# Designing a nanobody against a dinitrogenase iron-molybdenum cofactor biosynthesis protein

The target, from the Terrabacteria group (possibly a single domain): MKIAVSAQGKSVEAAVDPRFGRCPYLVIVDTATMDAEGMDNPGALAGTGAGVAAAQIAADAGAEAVITGVVGPHAFEALSSGKIRAYGPAKGSVRDAVEQFQAGQLGELQQPNAPLHAGDRRHLT

The starting nanobody, numbered sequentially and our first reference: EVQLVESGGGLVQAGESLRLSCAASGSISSASWVGWYRQPPGKQREGVAAIIANDLEAYAESVKGRFAISKANAKNTVYLQMNSLRPEDTAVYYCKVLLRTREYWGQGTQVTVSS

The two are predicted to dock like this:
């Protein structure tokens, strides 16, 4: 299956970014092969709708799950509409987070875990 | 595979405007996003502006209100209008698009803003 990890870099060695939507990168990992594709997340530049934009990018990449730290209400709705399950909060590297996911050690988020409009993007770029 | 060719860069004085163009060799209408990145001298590449699939425009704080991104899907072209240019806008500007999981980018166009 393909999973999207919110990340501070494009490789599996990069740290997980706890912010879904405002992370600078998404790393798409195929858990069957462990192949990874890092990509820019320009949704992080959005004033509003960053999480919805990131959810759309993950869905277009074919992700069936995301691994992250926090997910706001609109991002959670967008992920749910795309049948994408959210897992976290994750820490460590992208590689560490994927391994924890495969071991069943990351909890599935059943509801958003960040408030609406959490994190003013003006200081995040 | 899509090839991107940037144009419109050059040397200008502070306060002037430039319009960058990015011609794609194929359709960009289904791209998850189209955007502009820049690499200032001696610094890492940074995001400038993007249009994300639902026509959401996003801008770096440093360019907001001065730069405007647009795209013409019928022409497979992305534009960046850069107004009120400052010396700190000096960089190589790259057009980028994401189709599925694959990023495409060009060789870049140099923009130099003298004081």
């Amino acid at each position: 299956m393909k999973i999207a990890v919110s990340a501070q870099g494009k490789s599996v060695e990069a740290a997980v970014d706890p912010r879904f939507g405002r992370c600078p990168y998404l790393v798409i990992v195929d858990t069957a092969t462990m192949d990874a594709e890092g990509m820019d997340n320009p949704g992080a530049l959005a004033g509003t709708g960053a999480g919805v934009a990131a959810a759309q990018i993950a869905a277009d990449a074919g992700a069936e799950a995301v691994i992250t730290g926090v997910v706001g209400p609109h991002a959670f709705e967008a992920l749910s509409s795309g049948k994408i399950r959210a897992y976290g909060p994750a820490k460590g590297s992208v590689r560490d987070a994927v391994e924890q996911f495969q071991a069943g050690q990351l909890g599935e988020l059943q509801q958003p875990n960040a408030p609406l409009h959490a994190g003013d993007r003006r200081h995040l770029t | 595979e899509v090839q991107l060719v940037e144009s419109g860069g050059g040397l200008v004085q502070a306060g002037e405007s430039l319009r960058l163009s990015c011609a794609a060799s194929g359709s960009i209408s289904s791209a998850s996003w189209v955007g502009w990145y820049r690499q200032p001298p001696g610094k890492q590449r940074e995001g400038v502006a993007a249009i994300i699939a639902n026509d959401l425009e996003a801008y770096a704080e440093s360019v907001k209100g001065r730069f405007a991104i647009s795209k013409a899907n019928a022409k497979n072209t992305v534009y960046l209008q850069m107004n009120s240019l400052r010396p700190e806008d000096t960089a190589v500007y790259y057009c980028k698009v994401l189709l599925r999981t694959r990023e495409y980018w060009g060789q870049g166009t140099q923009v130099t803003v003298s004081s």

Every structure and binding outcome here is computed, with no experimental measurement behind it.

## CDR2 and CDR3

Binder Ala58 in CDR2 rests against target Leu45 and Ala46, while neighbouring Tyr59 grazes Leu45 and Arg121. Is the A58Q, Y59Q candidate predicted to strengthen or weaken binding?

Result: Predicted to weaken it greatly. No reliable complex emerges. Glutamine may be too long and polar for this nonpolar patch, though either mutation could be responsible.

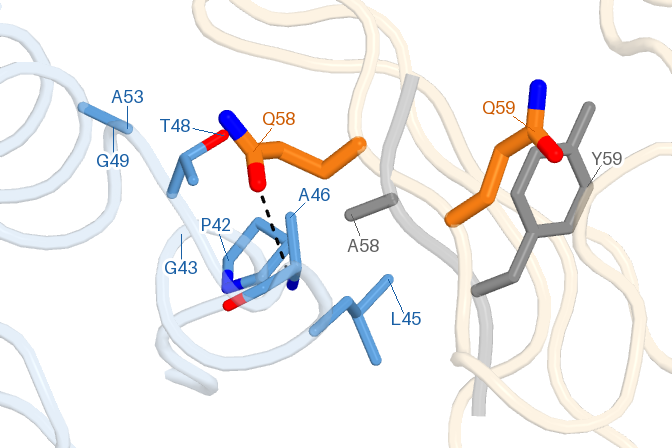
A58Q and Y59Q near target Leu45 and Ala46, with old side chains gray, new ones orange and target residues blue. Only one of the repeated predictions is pictured each time, with dashes for its possible hydrogen bonds; some don't hold up in repeat predictions, and the text doesn't count them.

Binder Thr101 in CDR3 touches target Met39 and Ala61. Does T101R strengthen binding?

Result: Yes, predicted binding improves, and this becomes the reference. Arginine contacts target Ala61 and Gly62. Its reach may help, but these contacts do not clearly explain the gain.

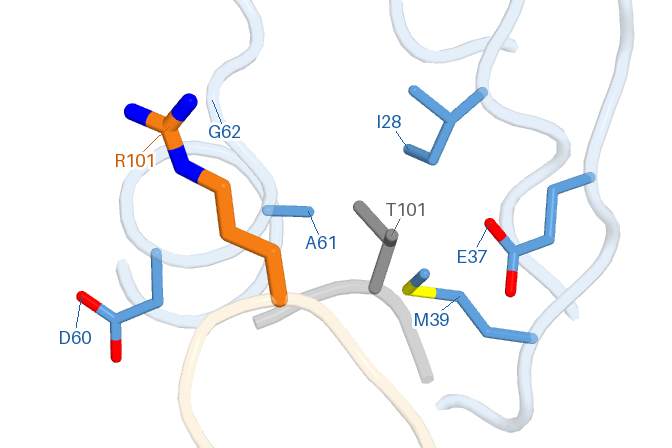
T101R with target Met39, Ala61 and Gly62.

Binder Tyr59 only brushes target Leu45. Any binding benefit from Y59F?

Result: No predicted benefit, no harm, so the reference stays. Phenylalanine makes the same faint contact, suggesting the hydroxyl matters little.

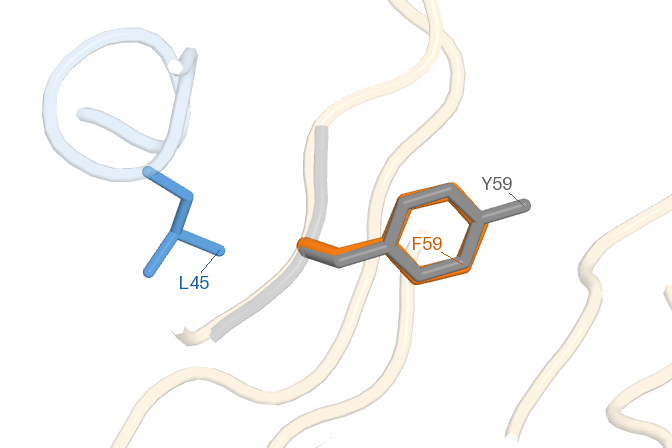
Y59F beside target Leu45.

## The helix around target Ile57

Binder Ser32 in CDR1 hydrogen-bonds to target Asp60, and Arg101 meets target Ala61 and Gly62. Is S32Y with R101I a downgrade from the reference?

Result: Yes, a large predicted downgrade, with no dependable binding mode. Tyrosine may crowd the helix, but this pair cannot assign blame.

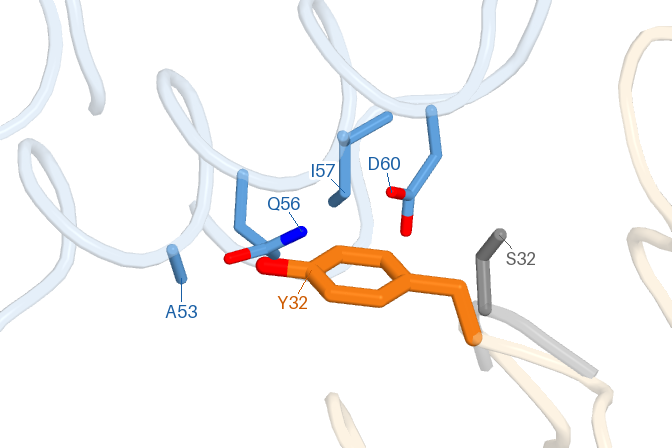
S32Y, laid onto the earlier design's pose, near target Gln56, Ile57 and Asp60.

Binder Ile52 in CDR2 lies against target Pro42 and Ala53, and Arg101 against Ala61 and Gly62. Should we expect I52V with R101S to strengthen or weaken binding?

Result: Neither; predicted binding stays about the same, and the reference stands. Valine keeps only target Ala53, and serine makes glancing contacts. Possibly compensating, binder Tyr37 gains a hydrogen bond to target Asp40, and binder Leu56 reaches target Ala46.

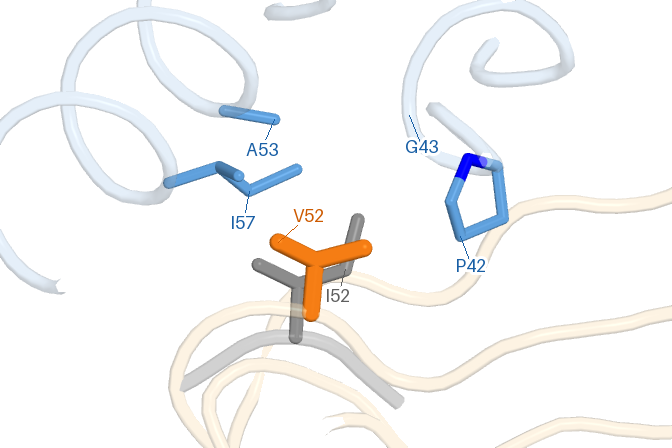
I52V with target Pro42, Ala53 and Ile57.

Binder Ile52 therefore still bridges target Pro42 and Ala53. Does I52N tighten binding?

Result: No, predicted binding gets much weaker, and the complex cannot be placed reliably. A polar amide probably pays to shed water here without finding a hydrogen-bond partner.

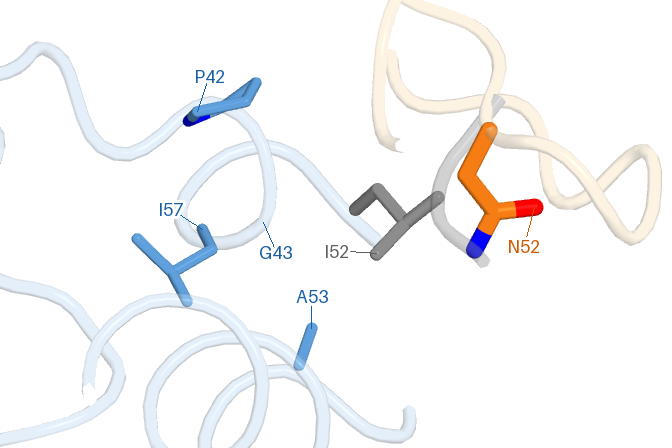
I52N near target Pro42 and Ala53.

Binder Trp33 in CDR1 spans target Asp40, Pro42 and Ile57. Is anything gained from W33V?

Result: Nothing. It is a severe predicted liability, leaving no convincing complex. Valine is presumably too small to cover the surface that the indole ring does.

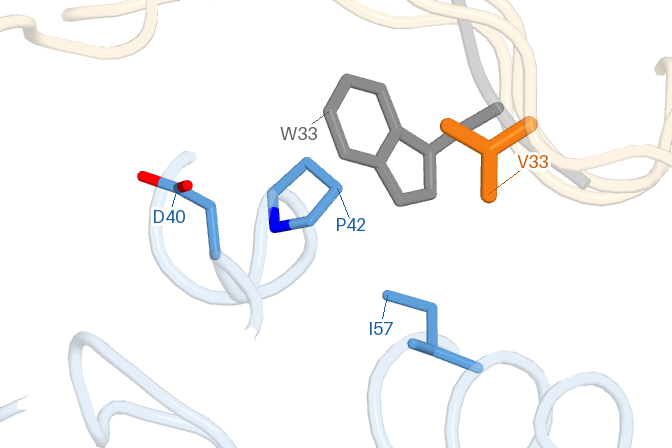
W33V with target Asp40, Pro42 and Ile57.

## The polar contacts

Binder Glu103 in CDR3 forms a salt bridge with target Lys10, touches Met39 and hydrogen-bonds to the backbone of Asp40, despite their like charges. Should E103W count as a downgrade?

Result: Yes, a steep one in the prediction, which finds no trustworthy pose. Tryptophan cannot form the salt bridge or accept a hydrogen bond as glutamate does, which likely explains the loss.

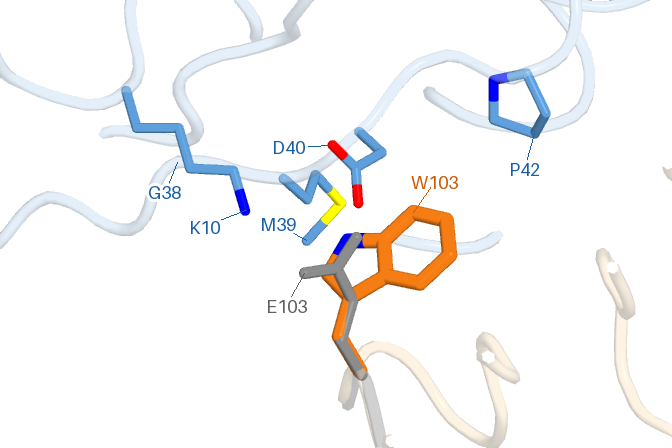
E103W, laid onto the earlier design's pose, near target Lys10, Met39 and Asp40.

Binder Ser32 offers its hydroxyl to target Asp60. Is S32E predicted to strengthen or weaken binding?

Result: Predicted to weaken it sharply, with no settled binding mode. A longer, negative side chain probably repels the aspartate that serine bonded to.

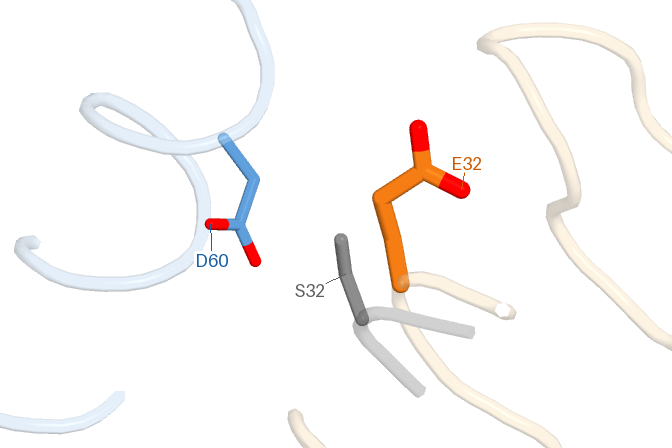
S32E beside target Asp60.

## The surface from target Pro42 to Gln56

Binder Ile52 contacts target Pro42 and Ala53, while Arg100 in CDR3 has no consistent partner. Does I52M with R100K strengthen binding?

Result: Yes, modelled binding is stronger, and both mutations enter the reference. Methionine adds target Gly43, while lysine skims Met39, Asp60 and Ala61. Binder Ser32 now touches target Ile57, and binder Trp33 and Tyr37 hydrogen-bond to the target's Asp40, Trp33 through its backbone. Flexible methionine may let the interface seat better, though neither mutation can claim the credit alone.

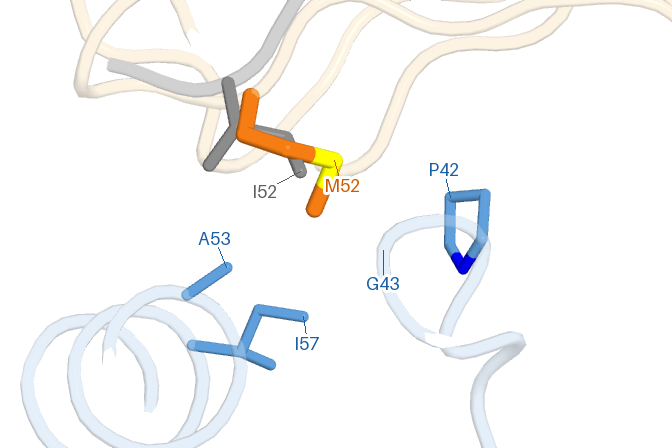
I52M with target Pro42, Gly43 and Ala53.

Binder Leu56 in CDR2 now sits against target Ala46 and Gly49. Any benefit from L56W?

Result: None; predicted binding falls heavily. Tryptophan adds target Gly43 and Ala53, but binder Met52 loses Gly43, Ser32 loses Ile57, and Trp33 loses its backbone hydrogen bond. The ring seems to win contacts by displacing its neighbours.

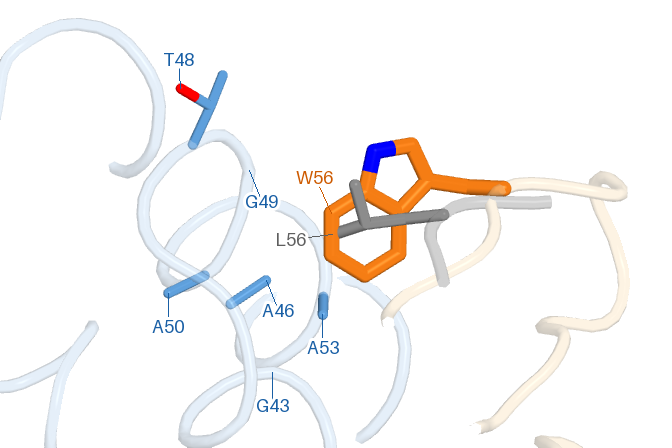
L56W with target Gly43, Ala46, Gly49 and Ala53.

Binder Met52 covers target Pro42, Gly43 and Ala53, and the binder's own Ala53 grazes target Gln56. Is M52I with A53G a step down?

Result: Yes, a large predicted step down. Isoleucine trades target Gly43 for Ile57, and glycine still grazes Gln56. Binder Leu56 shifts from target Ala46 to Ala53, and the Ser32–Ile57 contact and Trp33 hydrogen bond vanish. Branching at 52 or a looser loop at 53 could be responsible.

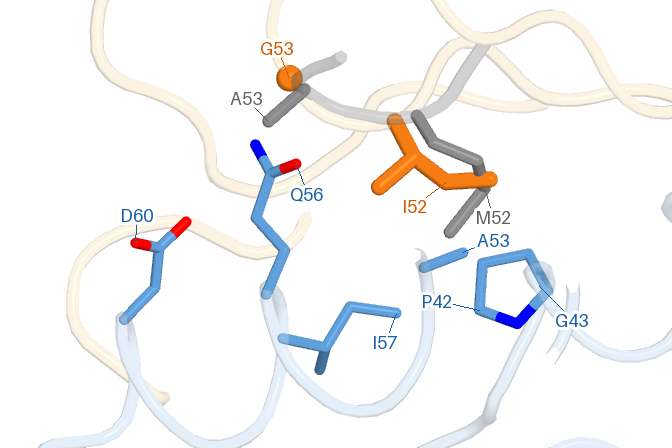
M52I and A53G near target Pro42, Gly43, Ala53 and Gln56.

## The patch around target Glu37

In the current reference, binder Arg101 touches target Ile28, Met39 and Ala61, hydrogen-bonds to Ala61's backbone and forms a salt bridge with Glu37. It also presses against the like-charged target Lys2. Is R101T predicted to strengthen or weaken binding?

Result: Predicted to strengthen it, making this the reference. Threonine retains contact with target Ile28, Glu37, Met39 and Ala61 and avoids Lys2. Arginine was favored earlier, so the preference apparently depends on the rest of the design: here, repulsion may outweigh its polar bonds.

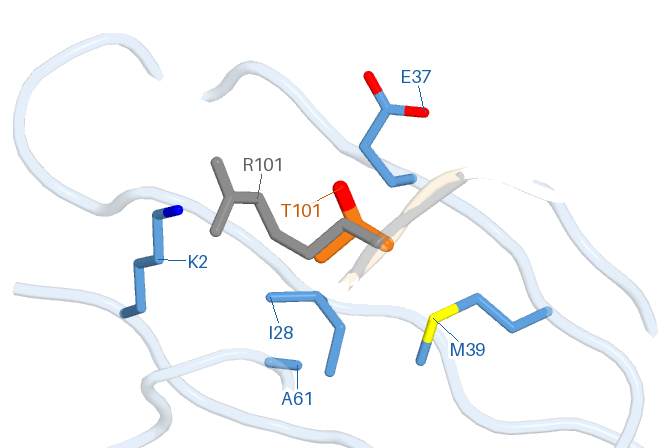
R101T with target Lys2, Ile28, Glu37, Met39 and Ala61.

Binder Thr101 now nestles among target Ile28, Glu37, Met39 and Ala61. Does T101E improve binding?

Result: No, computed binding is far weaker. Glutamate forms a salt bridge with target Lys2 but keeps only Ala61 of the former partners, and binder Ser32 loses Ile57. The charge pair probably cannot repay the lost packing.

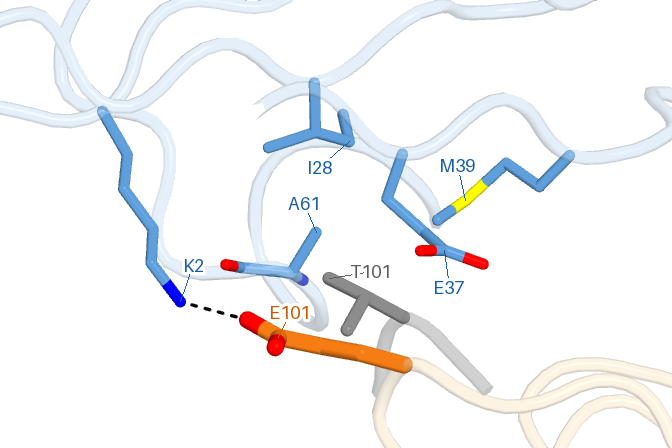
T101E with target Lys2, Glu37, Met39 and Ala61.

## Around target Met39 and Ile57

Binder Trp33 covers target Asp40, Pro42 and Ile57 and bonds to Asp40's backbone, while binder Ala53 brushes target Gln56. Any benefit from W33S with A53Y?

Result: None. It is a major predicted liability. Serine retains only target Pro42, while tyrosine meets target Val52, Ala53 and Gln56. The binder shifts, losing its Tyr37 hydrogen bond and Ala50's contact with target Pro42. Given W33V, removing the indole is a plausible cause, though tyrosine may contribute.

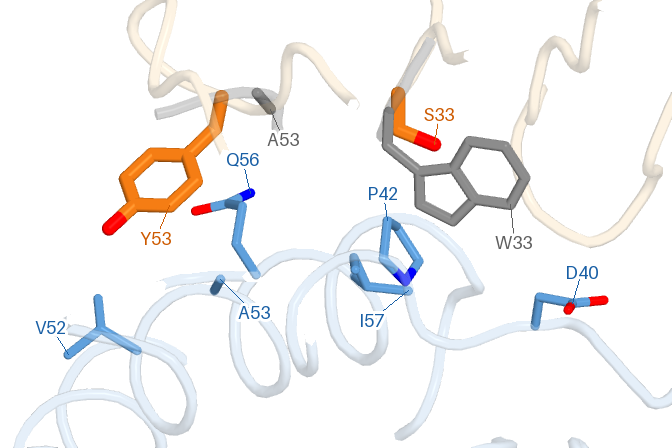
W33S and A53Y with target Asp40, Pro42, Val52, Gln56 and Ile57.

Binder Leu98 in CDR3 leans on target Met39. Would L98Y be a downgrade?

Result: Yes, a large one as modelled. Tyrosine still touches Met39, but the binder moves: Trp33 loses its hold on target Asp40, and Ser32 slides from Ile57 toward Asp60. The ring is probably too bulky.

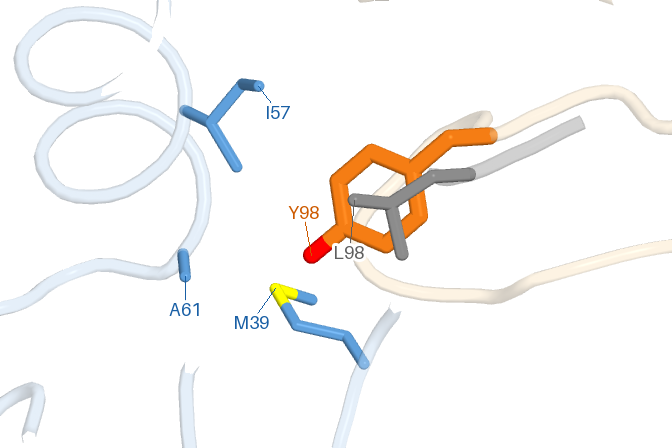
L98Y with target Met39, Ile57 and Ala61.

Binder Ser32 touches target Ile57 and hydrogen-bonds to Asp60. Is S32Y alone predicted to strengthen or weaken binding?

Result: Predicted to weaken it greatly, with no credible complex. Tyrosine is thus harmful even without R101I. Together with S32E, this suggests room for only a small side chain.

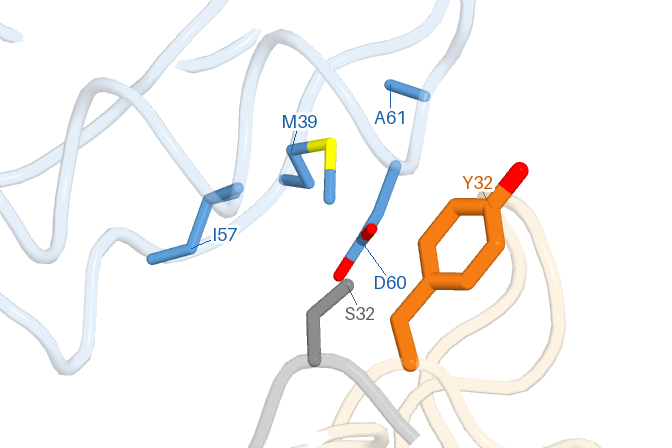
S32Y near target Ile57 and Asp60.

Binder Leu98 still rests on target Met39. Does L98M strengthen binding?

Result: No, predicted binding drops substantially. Methionine finds no lasting contact. Binder Ser32 loses target Ile57, Trp33 its backbone hydrogen bond, and Thr101 its contact with target Glu37. Since tyrosine also fares poorly, leucine's compact, branched shape seems to matter beyond hydrophobicity.

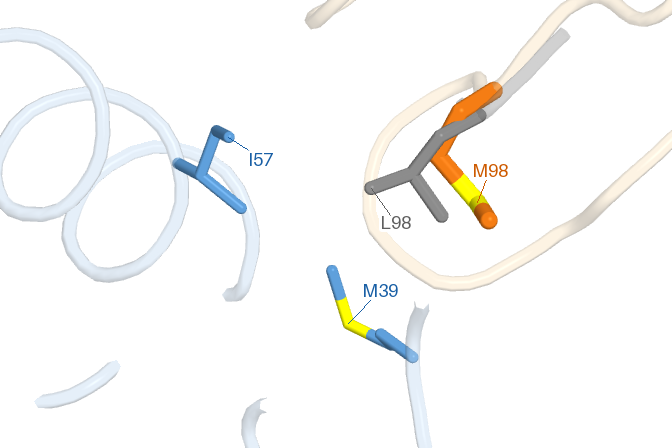
L98M near target Met39 and Ile57.

## What the target wants

The best design is the R101T candidate, which differs from the start only by I52M and R100K yet is predicted to bind far better: EVQLVESGGGLVQAGESLRLSCAASGSISSASWVGWYRQPPGKQREGVAAIMANDLEAYAESVKGRFAISKANAKNTVYLQMNSLRPEDTAVYYCKVLLKTREYWGQGTQVTVSS

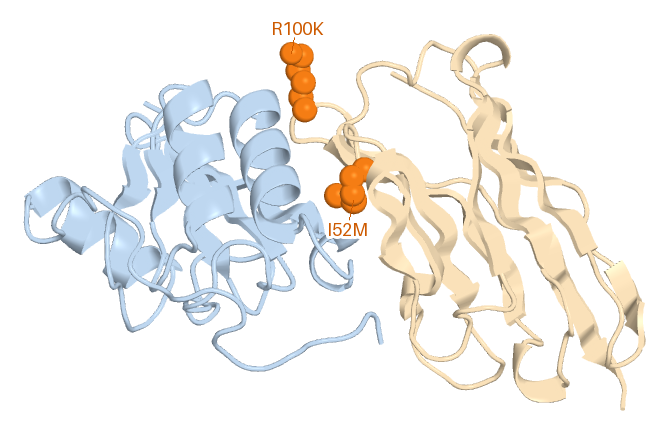
The final complex, with the target pale blue, the binder pale orange and side chains that differ from the start as orange spheres.

The predictions favor a binder built around target Met39, Asp40 and Pro42. Binder Trp33 supplies a broad ring and a backbone hydrogen bond, and Leu98 a branched contact with Met39. Binder Glu103 pairs with target Lys10, while Tyr37 and Lys96, never mutated here, engage Asp40.

Along the target's helices, the predictions favor a small hydrogen-bond donor at binder position 32 and nonpolar side chains of modest size in CDR2: Met52 (introduced with Lys100), Leu56 and probably Ala58. In this background, compact, neutral threonine suits position 101, and position 59 accepts tyrosine or phenylalanine.

They disfavor aromatic bulk at 32, 56, 98 and 103, negative charge at 32 and 101, asparagine at 52, methionine at 98 and shrinking Trp33. An added contact or salt bridge is not expected to help if it unseats the contacts around it.